Reading a Strand: A Nanobody Against an ImmA/IrrE Family Metallo-endopeptidase

The residue to watch here is a glutamate. It lies on a strand of the target, an ImmA/IrrE family metallo-endopeptidase from a Chloroflexota bacterium, with mostly hydrophobic neighbours, so a binder has to satisfy one negative charge amid a greasy surface. Every structure and every verdict on binding in this talk is computed; nothing has been measured.

Target sequence: MLHGRARAIEVWRSHHLSIPVDLQRLVSDLELEIVLFPFKGRVNEMIVGETIGLRPGLPRPWFRWFVAHAVGHYVMHVGSTFELEPWQWVNRARDEWQAEEFAACLLGGPDGWSYSARRLGIPDEKYLLVQKLTGPGG
Starting nanobody: EVQLVESGGGLVQAGGSLRLSCVASGITSDSRSYAWYRQPPGNERDWVATISKRFTANADSVKGRFTVSRDNAKNTLYLQMNSLEPEDTATYYCWDISNWIWGQGTLVTVSS

Co-folded model of the target and the binder:
Amino acid sequence: MLHGRARAIEVWRSHHLSIPVDLQRLVSDLELEIVLFPFKGRVNEMIVGETIGLRPGLPRPWFRWFVAHAVGHYVMHVGSTFELEPWQWVNRARDEWQAEEFAACLLGGPDGWSYSARRLGIPDEKYLLVQKLTGPGG
Amino acid sequence: EVQLVESGGGLVQAGGSLRLSCVASGITSDSRSYAWYRQPPGNERDWVATISKRFTANADSVKGRFTVSRDNAKNTLYLQMNSLEPEDTATYYCWDISNWIWGQGTLVTVSS
Repeated sequence: MLHGRARAIEVWRSHHLSIPVDLQRLVSDLELEIVLFPFKGRVNEMIVGETIGLRPGLPRPWFRWFVAHAVGHYVMHVGSTFELEPWQWVNRARDEWQAEEFAACLLGGPDGWSYSARRLGIPDEKYLLVQKLTGPGG
Repeated sequence: EVQLVESGGGLVQAGGSLRLSCVASGITSDSRSYAWYRQPPGNERDWVATISKRFTANADSVKGRFTVSRDNAKNTLYLQMNSLEPEDTATYYCWDISNWIWGQGTLVTVSS
């Protein structure tokens, strides 16, 4: 079982989520908070402690995706993603992959394959991942 | 449901001050993260400031001039705007970040 998927299933069930996922309630249940932060470069999201920082101006589907992705880091990964040493690059790639799986399975839920990207509230670019990881083939 | 109503906008001379209010009705029990945005005439909305339970943050363009605060007993967020410049002319919106709920906006016009 993929670690990101397994953790998303646990969160989905323990927080009684439904489609479309109520991210505000989940963030509140986890005692997290969301702030907007003007990151430099191409960074869109970061989590430090219990604070999720998001780049201002994200379209809503990407906002939702990055919140779910940051929640994945929070529930699965130790420490901040803000300051990585070069020797952590291999672990960073694994951690990012796990957080992507988490976001897909969290926002898609057990039957995400049967909903449109619009109904799930996810970017079109992420829909194939959600379909792969949710539903009968998953 | 949550509704957000901004007030306090108006016409002010350059160098002046205004305090905007944003009243949240239908309180969300756990959401405390809000933002102020502004939309200058003919332009897109720009982020101004954020307030959460633990943090505040401001855009560089309003550094040291604007202060965001909240009064939880009144379910009200404030934007204190000092040393106003004509470039601050915009419709100011409050935004419930987590629930994706916008207010209707309040117009601030700064004359030279």

Numbering runs sequentially along each chain, not by an antibody scheme. The glutamate is target Glu33, followed on the strand by Ile34, Val35, Leu36 and Phe37. In the starting model, the binder's CDR2 handles Glu33: Arg54 forms a salt bridge, Ser52 a hydrogen bond, and Lys53 a hydrogen bond through its backbone. In CDR1, the Ser33 side chain hydrogen-bonds to the backbone of Ile34. CDR3 brings Trp95, Ile97 and Trp100 to the hydrophobic patch around Leu36 and Phe63, with Ser98 against Gln24. This is the first incumbent.

1. The first variant carries two mutations, serine 31 to asparagine in CDR1 and phenylalanine 55 to valine in CDR2. Predicted affinity is about the same, so the incumbent stays. Phe55 rests on target Thr51; Val55 gives that up for light touches on Glu33 and Val35. Asn31 gains only glancing contact with Gln24 and Glu33. The likely reading is that one modest contact replaces another.

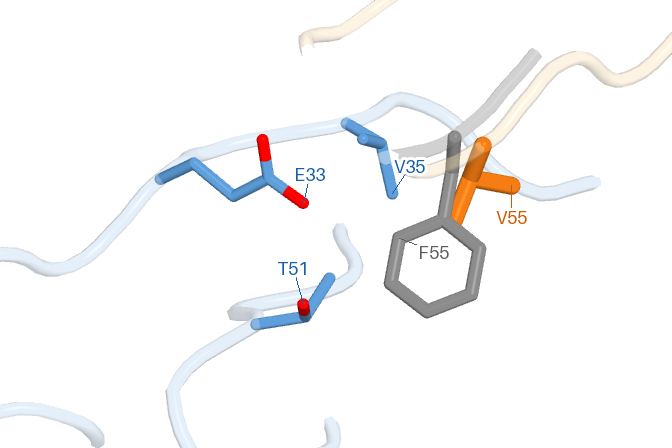
Phenylalanine 55 to valine near target Glu33, Val35 and Thr51, with the old side chain in gray, the new one in orange and the target's residues in blue. Each close-up shows one of several predicted models, with close polar atoms joined by dashes; a bond that most other predictions lack is treated as absent in the text.

2. Next come serine 33 to glutamine in CDR1 and arginine 54 to asparagine in CDR2. Together they are predicted to impair binding, and the incumbent is kept. Gln33 leans on Ile34 but loses Ser33's hydrogen bond to that residue's backbone. Asn54 only grazes Glu33, where Arg54 had a salt bridge. Asparagine has no charge to offer the glutamate, which probably contributes, though the pair cannot be separated.

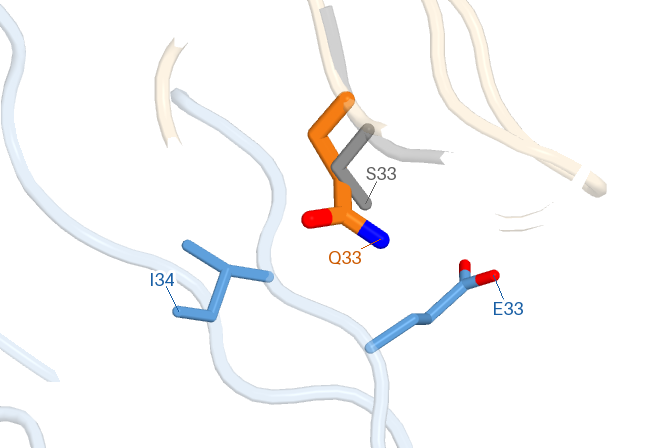
Serine 33 to glutamine, with target Glu33 and Ile34.

3. This variant changes CDR2 twice: serine 52 to methionine and phenylalanine 55 to glycine. Predicted affinity is much lower, and the incumbent remains. The model no longer settles on a reliable binding pose, so there are no new contacts to read. What is at stake is Ser52's hydrogen bond to Glu33 and Phe55's packing on Thr51. Methionine cannot replace the first, nor glycine, with no side chain, the second; that is a plausible reason, not a demonstrated one.

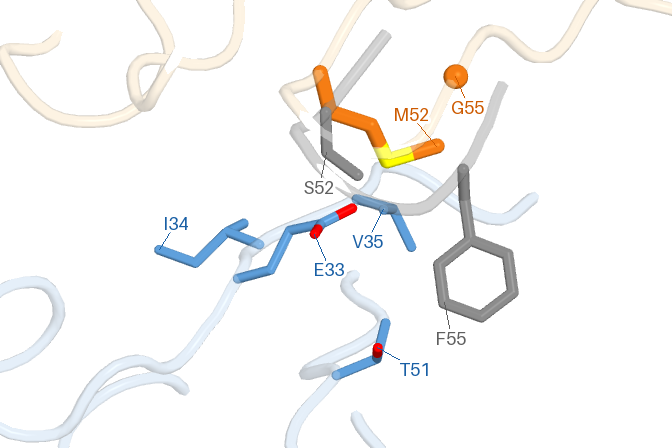
Serine 52 to methionine and phenylalanine 55 to glycine, with target Glu33, Ile34, Val35 and Thr51.

4. The same two positions change again, serine 52 to alanine and phenylalanine 55 to threonine. This time the pair is predicted to improve binding by a wide margin, and the variant becomes the incumbent. Ala52 still packs on Glu33 without Ser52's hydrogen bond. Thr55 supplies one instead and also packs on Val35. Arg54 now reaches the backbone of Glu50, while Ile97 loses its contact with Ile34. Threonine plausibly suits this mixed spot because it is both polar and partly hydrophobic, but the credit belongs to the pair.

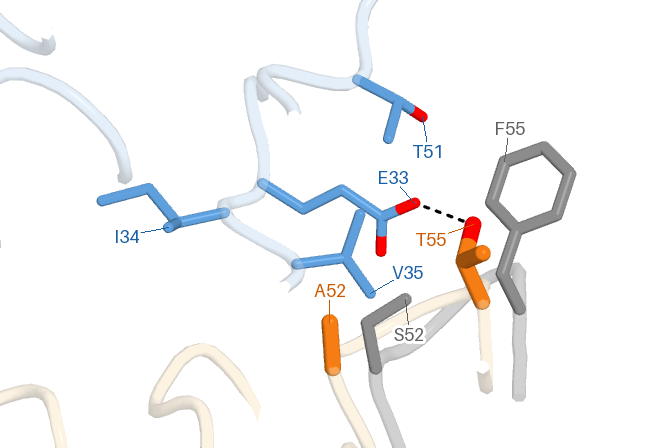
Phenylalanine 55 to threonine and serine 52 to alanine, with target Glu33, Ile34, Val35 and Thr51.

5. On this new background, threonine 50 becomes arginine in CDR2 and serine 98 becomes tyrosine in CDR3. Predicted affinity is far lower; the incumbent holds. Thr50 sits against Val35 and Leu36, and Ser98 hydrogen-bonds to Gln24. With the variant, no dependable pose emerges. A long charged side chain is a poor match for two hydrophobic residues, which may be part of the trouble.

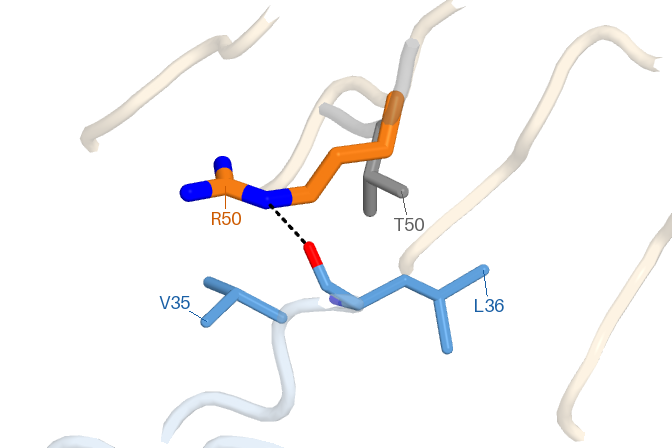
Threonine 50 to arginine, with target Val35 and Leu36.

6. Alanine 52 to glutamate and arginine 54 to tyrosine both fall in CDR2, beside Glu33. They are predicted to impair binding severely, and neither is carried forward. Ala52 packs on Glu33; Arg54 packs there too, and its side chain bonds to the backbones of Glu31 and Glu50. The variant's placement is unreliable. The inference is electrostatic: one mutation adds a negative charge near Glu33 while the other removes a positive one.

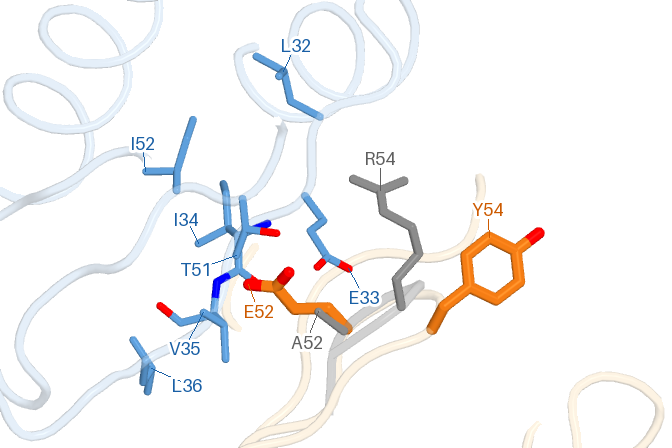
Arginine 54 to tyrosine and alanine 52 to glutamate, laid onto the earlier design's pose, with target Leu32, Glu33, Ile34, Val35, Leu36, Thr51 and Ile52.

7. Here arginine 32 in CDR1 becomes tyrosine, and threonine 55 in CDR2 becomes isoleucine. Much weaker binding is predicted, so the incumbent stands. This model does hold a pose. Ile55 keeps the packing on Val35 but loses the hydrogen bond to Glu33, as its hydrocarbon side chain must. Arg54 also lets go of the Glu50 backbone. Arg32 had only a faint contact with Gln24, and Tyr32 has no steady one.

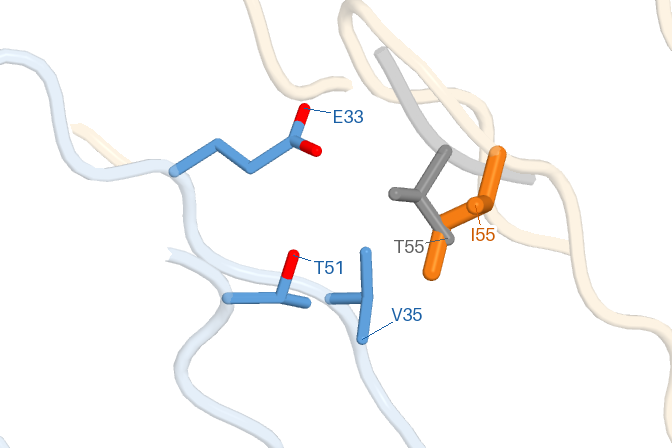
Threonine 55 to isoleucine, with target Glu33, Val35 and Thr51.

8. Serine 33 to arginine in CDR1 is paired with serine 98 to glycine in CDR3. Predicted affinity drops sharply, and the incumbent survives. Both serines make hydrogen bonds, Ser33 to the Ile34 backbone and Ser98 to Gln24. Glycine has no side chain with which to keep the second. The variant's pose is too uncertain to show what Arg33 does.

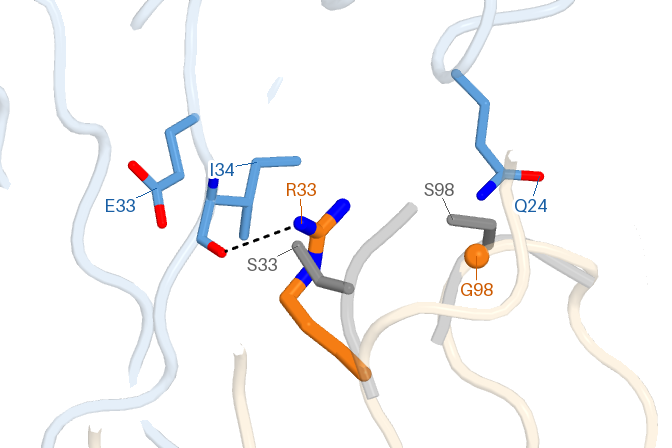
Serine 33 to arginine and serine 98 to glycine, with target Gln24, Glu33 and Ile34.

9. Two aromatics enter CDR2: threonine 50 to phenylalanine and lysine 53 to tyrosine. The variant is predicted to bind far less well, and it is set aside. Thr50 fits against Val35 and Leu36, while Lys53 meets Glu33 through its backbone. Since phenylalanine is hydrophobic like its neighbours, its bulk may be the problem, but without a trustworthy pose the contacts cannot settle it.

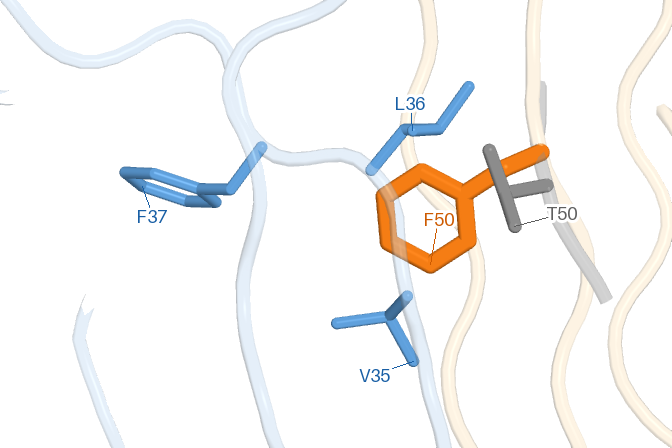
Threonine 50 to phenylalanine, with target Val35, Leu36 and Phe37.

10. Arginine 54 to glutamine in CDR2 joins tryptophan 100 to glutamate in CDR3. Predicted affinity is again far lower, with no change of incumbent. Trp100 covers Pro59, Arg60 and Phe63; Arg54 serves Glu33 and nearby backbone. No firm pose survives. Glutamate lacks the broad aromatic surface that tryptophan lays on this patch, a likely but unisolated cause.

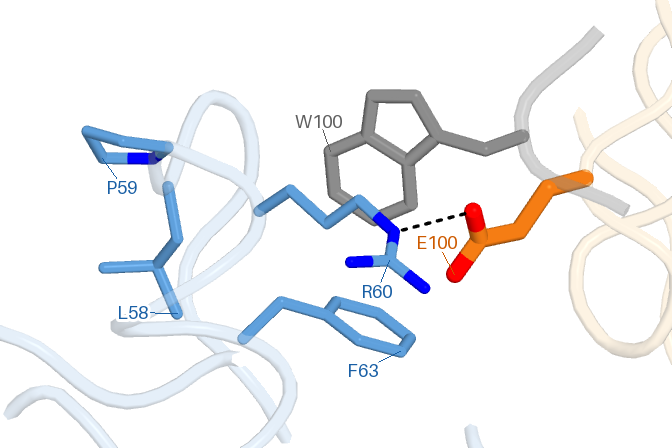
Tryptophan 100 to glutamate, with target Leu58, Pro59, Arg60 and Phe63.

11. Alanine 52 to proline and asparagine 58 to aspartate, both in CDR2, are predicted to impair binding badly. The incumbent is unchanged. Ala52 packs on Glu33, and Asn58 merely brushes Pro38. The modelled complex loses its definition. Proline restricts the backbone, which may disturb the loop right beside Lys53, whose own backbone bonds to Glu33.

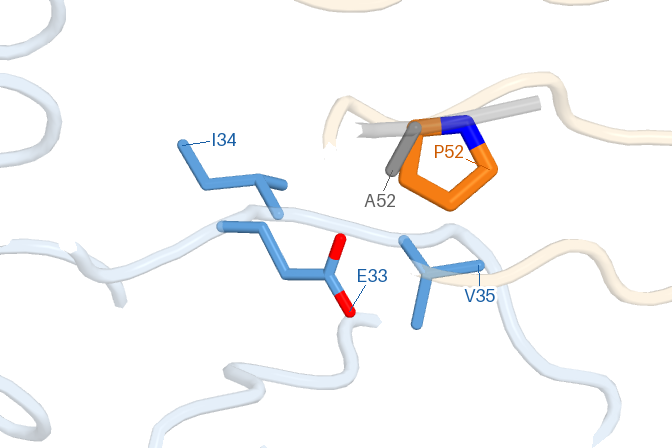
Alanine 52 to proline, laid onto the earlier design's pose, with target Glu33, Ile34 and Val35.

12. Serine 33 to tyrosine in CDR1 comes with asparagine 58 to alanine in CDR2. The predicted loss of affinity is large, and the incumbent stays put. Ser33 holds the Ile34 backbone, whereas Asn58 contributes little visible contact. Tyrosine keeps a hydroxyl but is far bigger than serine, so size is the natural suspect; the model gives no secure pose to confirm it.

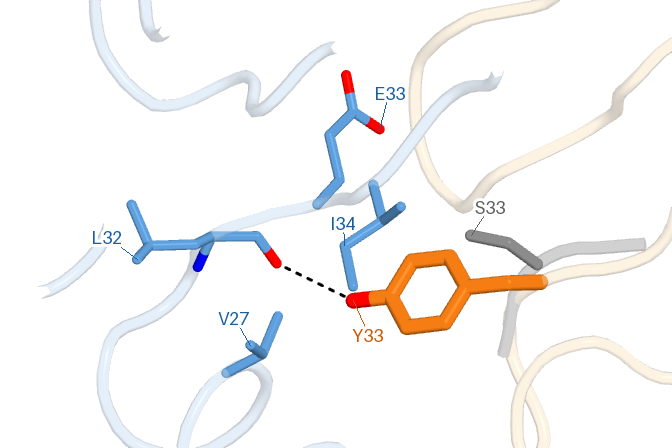
Serine 33 to tyrosine, with target Val27, Leu32, Glu33 and Ile34.

13. Alanine 57 to valine in CDR2 accompanies isoleucine 97 to valine in CDR3. Predicted affinity is higher, and this variant takes over as the incumbent. Ala57 only skims Leu36 and Phe37; Val57 packs on Val35 and Phe37. Val97 keeps Phe63 but gives up Leu36. The added hydrophobic contact at 57 is a reasonable explanation, though the two mutations are never tested apart.

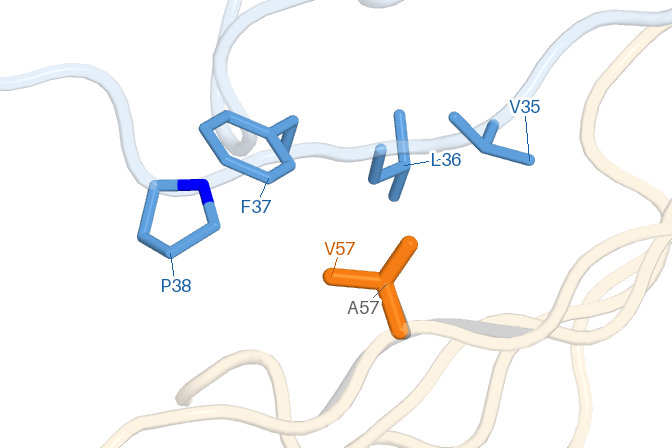
Alanine 57 to valine, with target Val35, Leu36, Phe37 and Pro38.

14. CDR1 now changes twice, serine 31 to threonine and serine 33 to tryptophan. Binding is predicted to suffer heavily, and the incumbent is retained. Ser31 has slight contact with Gln24 and Ser28; Ser33 still bonds to the Ile34 backbone. The pose becomes unreliable. Tryptophan's bulk in serine's place is the likelier culprit, by inference only.

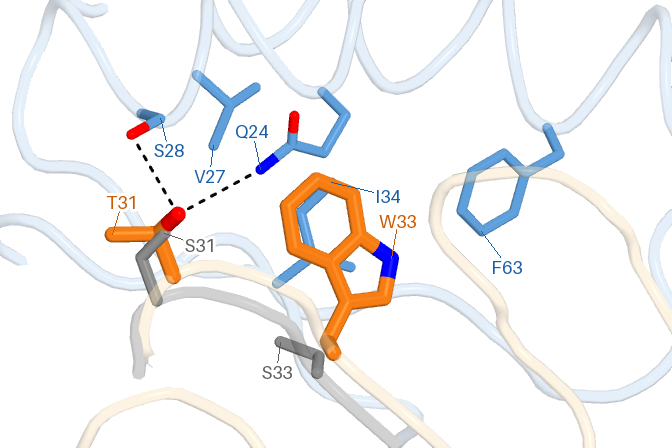
Serine 33 to tryptophan and serine 31 to threonine, with target Gln24, Val27, Ser28, Ile34 and Phe63.

15. Last, threonine 50 to valine and arginine 54 to histidine, both in CDR2. Predicted affinity is much lower, and the incumbent stands. Thr50 packs on Val35 and Leu36, and its side chain now also bonds to the Leu36 backbone. Valine is close in size but cannot make that bond. Histidine is smaller than arginine and less reliably charged beside Glu33. Either loss could matter; the model finds no convincing pose.

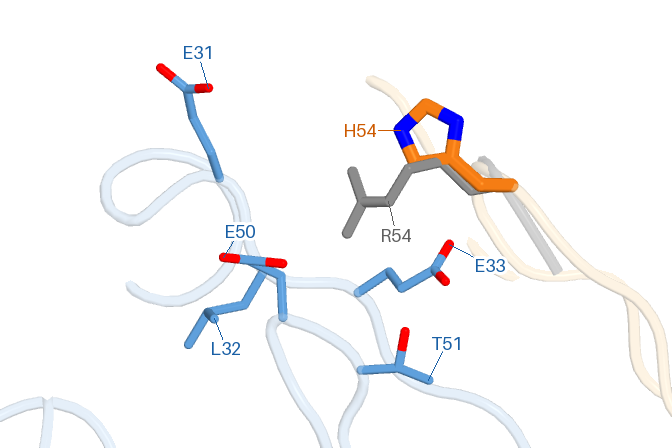
Arginine 54 to histidine, laid onto the earlier design's pose, with target Glu31, Leu32, Glu33, Glu50 and Thr51.

The best design is therefore the variant from paragraph 13. It differs from the start by Ala52, Thr55, Val57 and Val97, and its predicted affinity is far higher.

Final nanobody: EVQLVESGGGLVQAGGSLRLSCVASGITSDSRSYAWYRQPPGNERDWVATIAKRTTVNADSVKGRFTVSRDNAKNTLYLQMNSLEPEDTATYYCWDVSNWIWGQGTLVTVSS

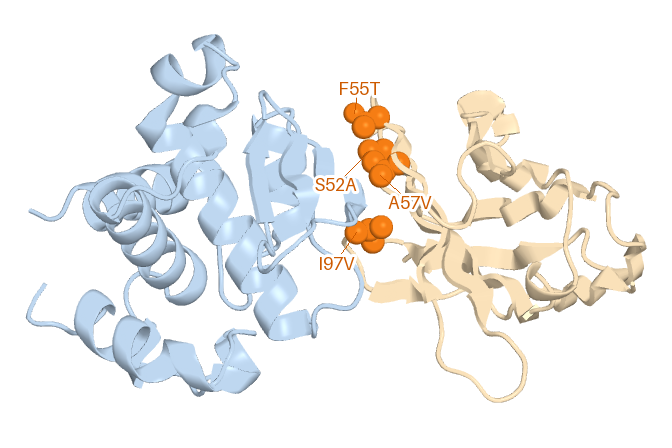
The whole final complex, target in pale blue and binder in pale orange, with the side chains that differ from the start as orange spheres.

What does this target want from a binder? The predictions favor a CDR2 built around Glu33: arginine at 54, small alanine at 52, and threonine at 55, which can both hydrogen-bond and pack. They favor threonine at 50 and valine at 57 along the hydrophobic strand, and a small serine at 33 for the Ile34 backbone. In CDR3, they favor serine at 98 beside Gln24, valine at 97 and tryptophan at 100 over the Phe63 patch. What to avoid is added negative charge near Glu33, loss of arginine 54, and large side chains at 33 or 50. Every variant changes two positions at once, so these are leads to test singly, not settled rules.